The target is a bacterial TIR domain-containing protein.

Target sequence: MRFLLARSLWVSVSGDVFISHANEDKAAVVSPLADHLKAAGLEVWLDAFELRIGDSLRRKIDSGFAGSRFGVVVLSNSFFRKGWPQYELDGLITRYVSGEQNLLPIWHNITKDEVMAQSPSLADKIARNTAQYTIEEIAKEIADVVRPPTFDD

Starting minibinder sequence: RERLPPEEARELRRLLRRVRGHVPREYRDLYRYAERSLRRGDLNPFVALYGYRVFRRIAEELERRR

This is the structural model for those sequences.
Amino acid sequence: MRFLLARSLWVSVSGDVFISHANEDKAAVVSPLADHLKAAGLEVWLDAFELRIGDSLRRKIDSGFAGSRFGVVVLSNSFFRKGWPQYELDGLITRYVSGEQNLLPIWHNITKDEVMAQSPSLADKIARNTAQYTIEEIAKEIADVVRPPTFDD
Amino acid sequence: RERLPPEEARELRRLLRRVRGHVPREYRDLYRYAERSLRRGDLNPFVALYGYRVFRRIAEELERRR
């Protein structure tokens, strides 16, 4: 509470990061990512943020930010196969662009052309691709955003 | 380890200079990390993205307080 503690300002609420993802990406990406983030000391929420056909993407993301400071979205072919209407994808882009919700995109098992086919606006956004970076490397970059290092460790 | 594009690095560097000495406590660790990473040329893109947004807002607030 004090330091952990804290800063009752914003730590008292809930998690540091939620990970919105398609269930097909859980074993290969999301669970290892969460493990690394938890090992870095972050509170990570993933089970409630598994996306299924028929879900409201907006509602899941808003629920995540009600309890977490940052939101990770794993963009993959499995993610887009849930069949999001364009207004759901547009809403995701608006949250990313406005910066009022701290959304961190990861690409997995998907090419830029494939993302472009679903949403040209998403294809232009900065993200990390699991084809180029290990899950551990991506986890460290996320952890550095959430809790920036202070000294030489 | 990948470098931030030159234009974005230059913009963030400029913002960090404008807000130096005026960063609220909760963002000081982010500020120092971003500044050090820019000097080393190894700033991760999530820090760059989040940092740019945070420090731009701080700079805008500083201008409004005139």

All structures here are computed, and each effect on binding is judged from those models rather than measured.

## Trial 1: P45Q

What does P45Q, at the start of the binder's third helix, do to binding?

Prediction: It is strongly deleterious. P45 rests against the target's I126 and R128, but with glutamine the complex can no longer be modelled reliably. A flexible, polar side chain may suit this spot poorly. The starting design stays.

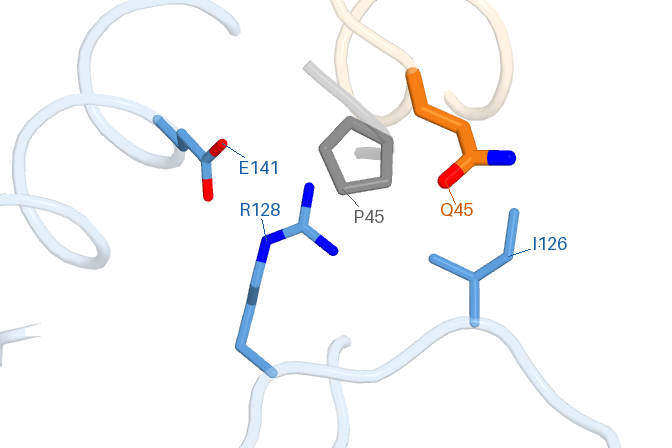
P45Q near target I126, R128 and E141, with the old side chain gray, the new one orange and target residues blue. Each close-up shows one of several predicted models, with close polar atoms joined by dashes; the description keeps to bonds found in a majority of the models.

## Trial 2: F46Y

How does the binder respond to F46Y, one residue along the helix?

Prediction: The mutation is predicted to strengthen binding. F46 lies against the target's L104, R128, E141, I142 and V145. Tyrosine keeps most of this packing and hydrogen-bonds to the backbone of target P105 and R128, while the backbone of binder E2 also bonds to R128. The added hydroxyl probably anchors the ring. F46Y is carried forward.

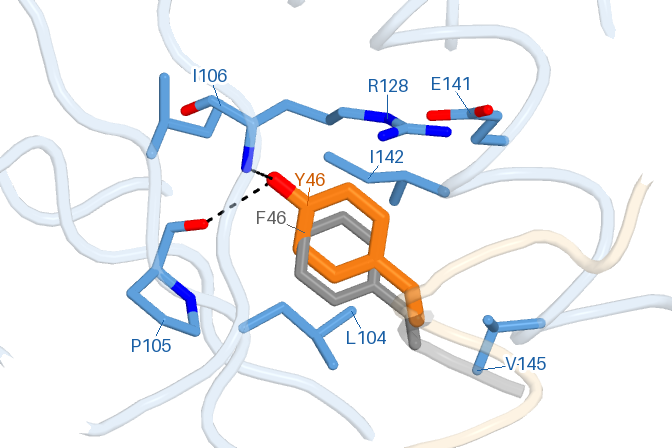
F46Y among target L104, P105, R128, E141, I142 and V145.

## Trial 3: E2M/D29I/R53V

What happens when E2M/D29I/R53V replaces charged residues with nonpolar ones?

Prediction: Binding is predicted to weaken. Binder position 2 loses its backbone hydrogen bonds to target R128 and Y133. In the second helix, I29 adds target T150 to its contact with P148, and in the third, V53 still meets target G99. The lost bonds may matter, but no mutation is isolated, and none is kept.

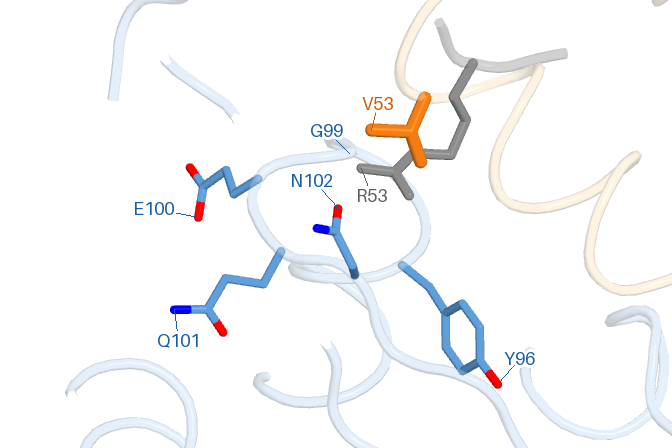
R53V near target Y96, G99 and N102.

## Trial 4: E61K

Does E61K, a charge reversal late in the third helix, matter?

Prediction: It is neutral. E61 only grazes the target's L4, and lysine finds no lasting partner, so this position seems peripheral. E61 stays.

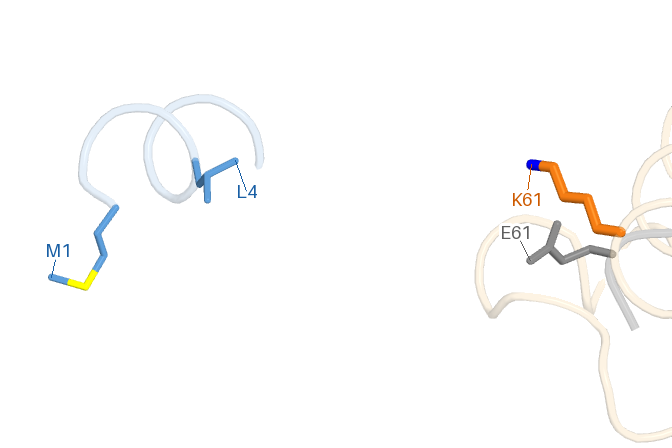
E61K near target M1 and L4.

## Trial 5: Y27V/N44A/L49V

How does the binder fare with the smaller side chains of Y27V/N44A/L49V?

Prediction: The combination is predicted to weaken binding greatly, leaving no credible docked structure. Y27 and L49 only brush the target, whereas N44, just before the third helix, hydrogen-bonds to the backbone of target E141. Alanine cannot make that side-chain bond, a plausible but unproven cause. The set is dropped.

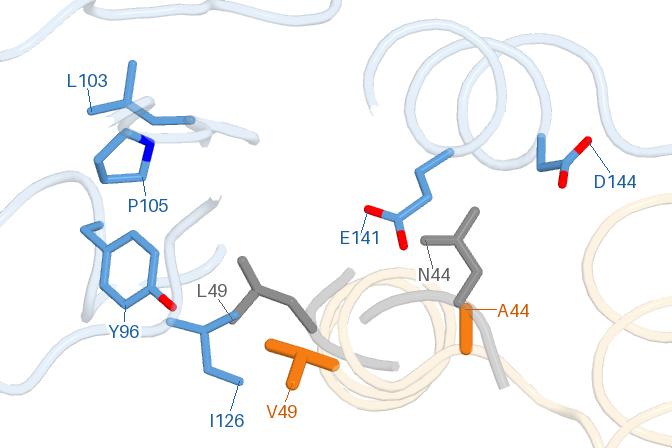
L49V and N44A with target Y96, P105, I126 and E141.

## Trial 6: R53Q

What follows when R53Q removes a positive charge from the third helix?

Prediction: The change is beneficial. Both arginine and glutamine sit against the target's G99, so the contacts do not explain the gain. R53Q joins F46Y in the best design so far.

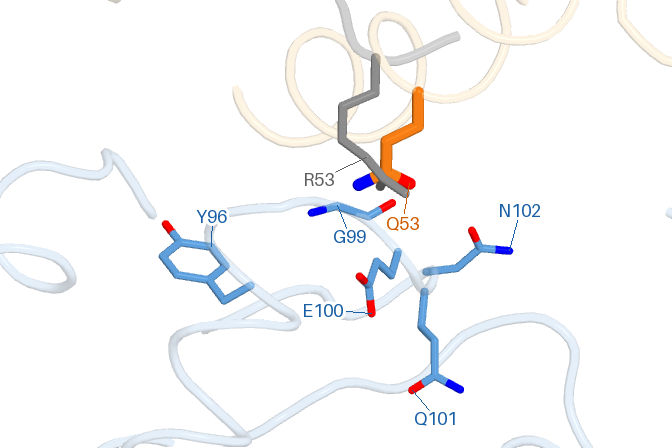
R53Q beside target G99, E100 and N102.

## Trial 7: Y27D

What is the effect of Y27D, in the loop before the second helix?

Prediction: The mutation is neutral. Neither side chain engages the target consistently. Elsewhere, binder L4 gains contact with target I126 while binder V47 loses target V145. The mutation is not adopted.

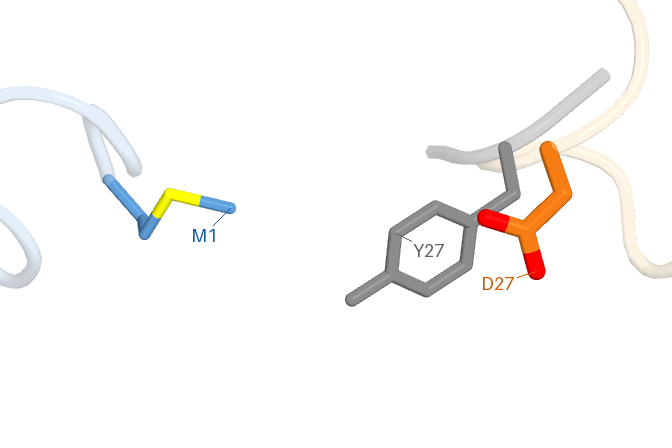
Y27D near target M1.

## Trial 8: P45I

How does P45I, which swaps proline for a branched hydrophobic residue, affect binding?

Prediction: It is predicted to weaken binding. Isoleucine keeps the contacts with target I126 and R128 and adds A127, so lost packing is not the explanation. Proline's rigidity may help shape the start of this helix. P45 stays.

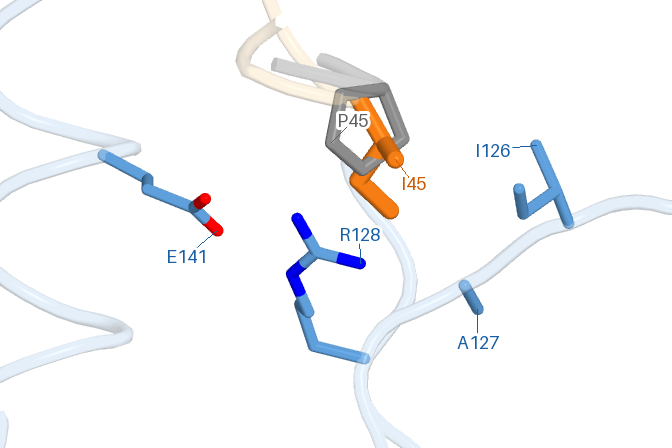
P45I against target I126, A127 and R128.

## Trial 9: R18E

Does reversing a charge in the first helix with R18E change anything?

Prediction: The effect is neutral, which fits a position that makes no persistent target contact with either charge. R18 is retained.

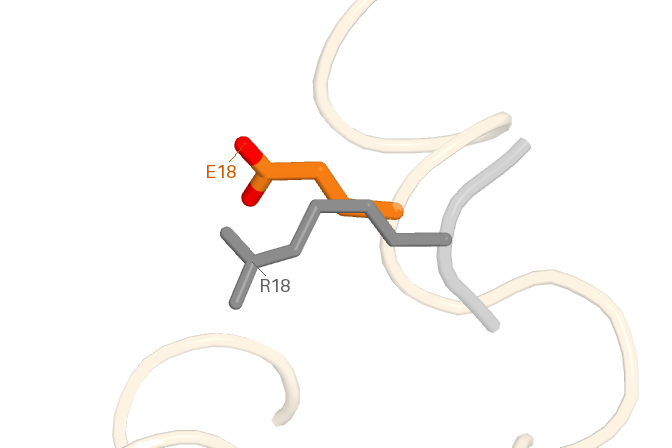
R18E, with no target residue close enough to draw.

## Trial 10: R1V/L4M/P45K

What comes of R1V/L4M/P45K, which alters the N-terminal loop and the third helix?

Prediction: The set is highly deleterious, and the binder's placement becomes uncertain. Valine cannot form R1's salt bridge with target E137, and lysine puts a positive charge where P45 meets target I126 and R128. Either could contribute, while binder L4 has little contact to lose. All are discarded.

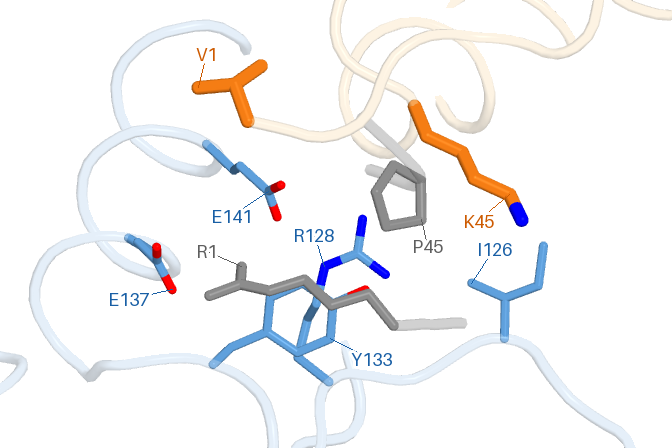
P45K and R1V with target I126, R128, Y133 and E137.

## Trial 11: A34V

What does the extra bulk of A34V do in the second helix?

Prediction: It is deleterious. Neither residue holds a target contact, but binder D29 loses target P148 and binder Y46 loses target E141, while binder V47 gains target D144. Valine may shift the binder's own helix packing. A34 stays.

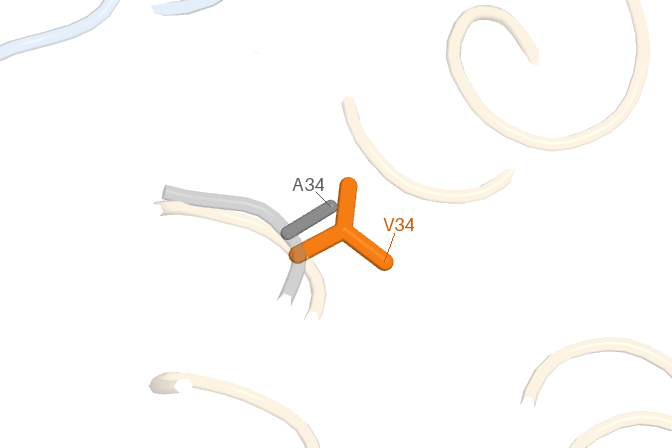
A34V, with no target residue within drawing range.

## Trial 12: L43P/P45I/L49M

What is the result of L43P/P45I/L49M, around the start of the third helix?

Prediction: Binding is predicted to strengthen greatly. L43 has no steady partner, but the backbone of P43 hydrogen-bonds to target R128. I45 adds target A127, and M49 settles onto target P105, which leucine only skims. Binder D42 gains a salt bridge with R128 and a hydrogen bond to target Y133, and binder E2's backbone bonds to target Q132.

Since P45I alone is deleterious, context matters. The new proline may organize the loop, although no mutation can be credited separately. All three are carried forward.

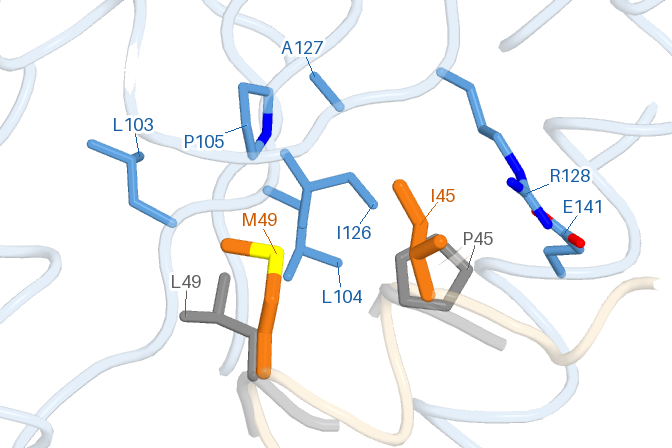
P45I and L49M with target P105, I126, A127 and R128.

## Trial 13: R32K

Is binding sensitive to R32K in the second helix?

Prediction: The swap is neutral. Lysine keeps both the positive charge and the contact with target F151, so either long side chain appears adequate. R32 remains.

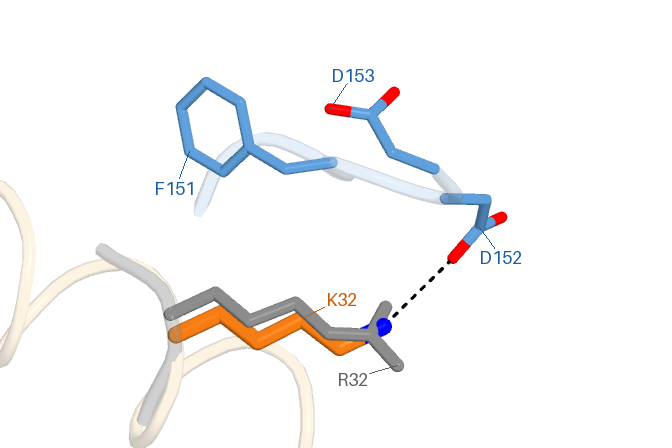
R32K near target F151, D152 and D153.

## Trial 14: D29P/Y46A/Y50L

How does D29P/Y46A/Y50L, which changes the second and third helices, affect the complex?

Prediction: It is predicted to weaken binding severely, with no dependable binding mode. The mutations remove Y46's anchored ring and the Y50 ring that lies on target F70, N102 and V145. Proline also replaces D29, beside target T150. Lost aromatic packing is a likely cause, though the effects cannot be separated. None is kept.

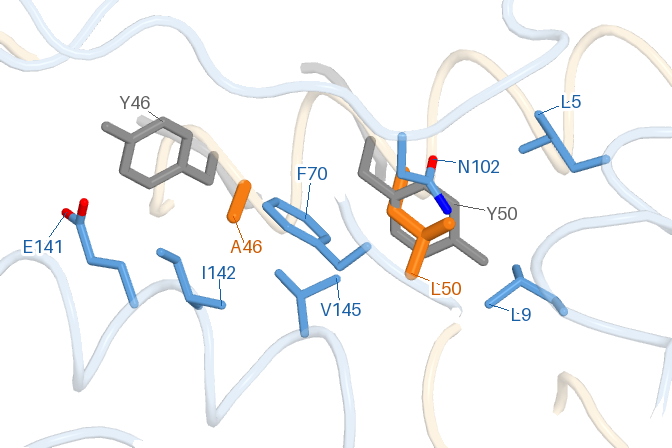
Y46A and Y50L with target F70, N102, I142 and V145.

## Trial 15: N44S

What happens when N44S shortens a polar loop residue?

Prediction: The mutation is strongly deleterious. Serine still hydrogen-bonds to target E141, but the bond to its backbone is gone. Binder D42 loses its bonds to target R128 and Y133, and binder E2 its bond to target Q132, despite some new packing elsewhere. Asparagine's reach probably holds the loop in position, and N44 stays.

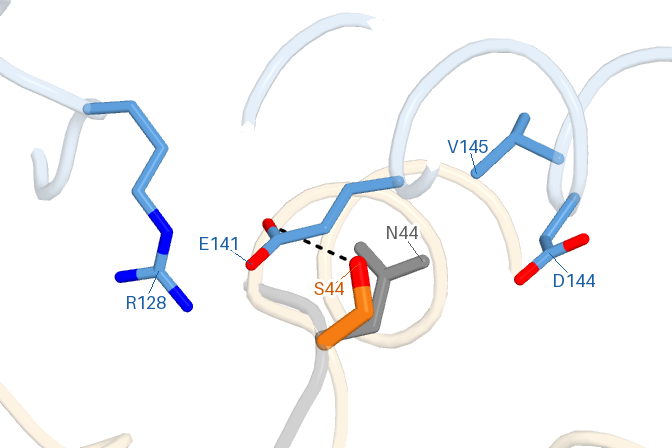
N44S near target R128, E141 and D144.

## Trial 16: Y46R

What does Y46R, exchanging a ring for a long, charged side chain, do?

Prediction: Binding is predicted to weaken sharply, and no trustworthy complex emerges. Y46 packs among target L104, P105, I142 and V145, a nonpolar setting that probably disfavors a charge, especially beside target R128. Tyrosine is kept.

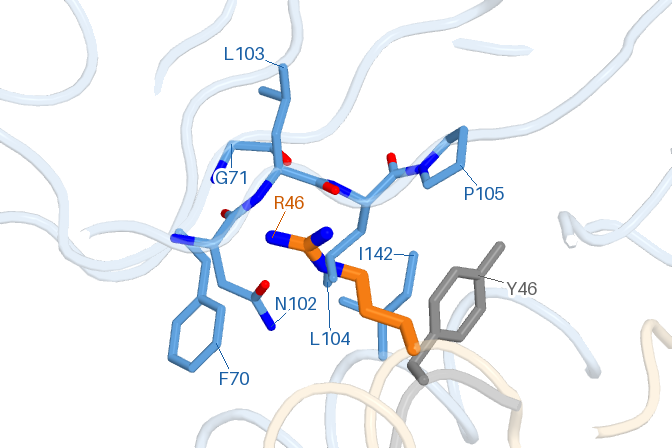
Y46R, laid onto the earlier design's pose, near target F70, L104, P105 and I142.

## Trial 17: Y46T

How does Y46T, with a hydroxyl on a smaller side chain, compare?

Prediction: It is highly deleterious, and the binder cannot be placed with confidence. Threonine is probably too short to fill the pocket or reach the backbone of target P105 as tyrosine does. Y46 stays.

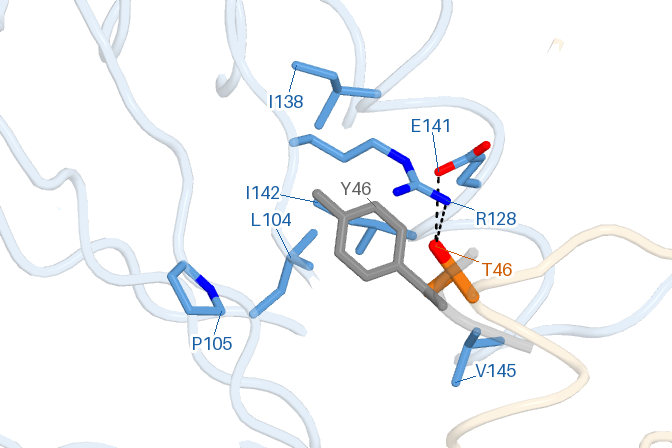
Y46T among target L104, P105, R128, I142 and V145.

## Trial 18: Y50D

What is the effect of Y50D, one helical turn further on?

Prediction: The mutation is predicted to weaken binding greatly, leaving the docking unresolved. Y50 covers target F70, N102 and V145, and a short, charged aspartate is likely a poor match for this largely nonpolar patch. It is not adopted.

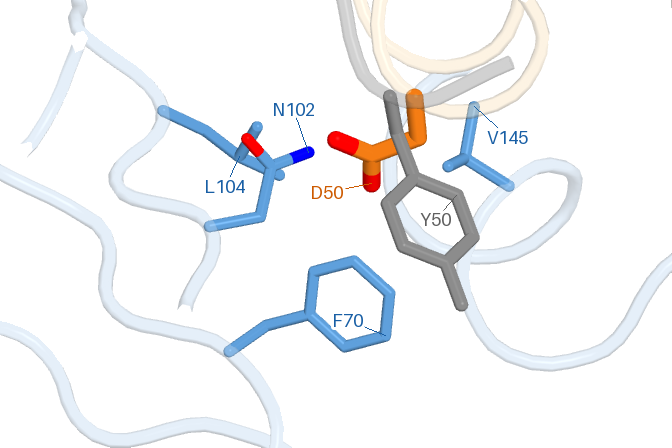
Y50D, laid onto the earlier design's pose, near target F70, N102, L104 and V145.

## Trial 19: D42T

What happens when D42T removes a negative charge from the loop before the third helix?

Prediction: The change is strongly deleterious. D42 forms a salt bridge with target R128 and a hydrogen bond to target Y133, whereas threonine makes no stable contact. Binder E2 also loses its backbone bonds to target R128 and Q132, suggesting that these interactions support one another. D42 is retained.

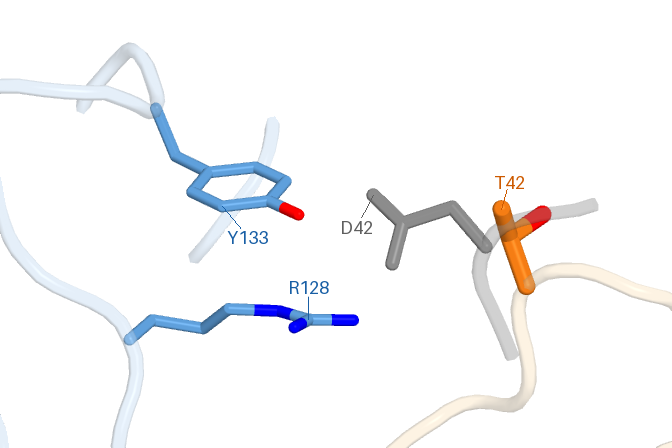
D42T near target R128 and Y133.

## What the target favors

The best design overall comes from trial 12. It carries L43P/P45I/F46Y/L49M/R53Q and is predicted to bind far more strongly than the starting design.

Final sequence: RERLPPEEARELRRLLRRVRGHVPREYRDLYRYAERSLRRGDPNIYVAMYGYQVFRRIAEELERRR

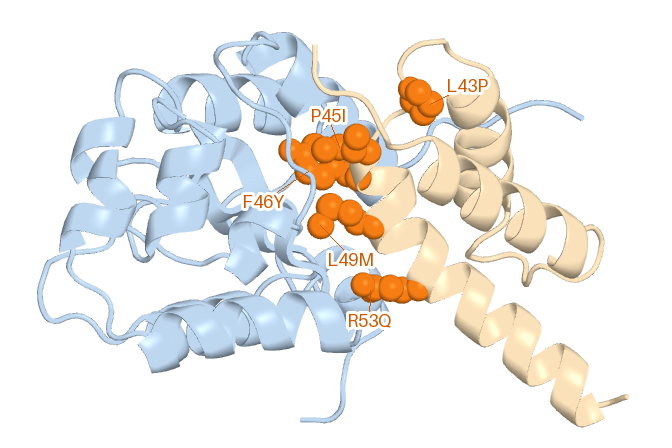
The final complex, with the target pale blue, the binder pale orange and side chains that differ from the start as orange spheres.

The predictions favor aromatic residues on the binder's third helix. Tyrosine at 46 fills the pocket around target L104, I142 and V145 and bonds to the backbone of target P105, while tyrosine at 50 covers target F70, N102 and V145. Glutamine is preferred to arginine at binder position 53.

In the preceding loop, the models favor aspartate at 42 for target R128 and Y133, and asparagine at 44 for the backbone of target E141. Binder P43, I45 and M49 are supported only as a group. Binder positions 18, 27, 32 and 61 tolerate the substitutions tried singly.

The predictions argue against small or charged residues at binder positions 46 and 50, glutamine at 45, serine at 44, threonine at 42 and valine at 34.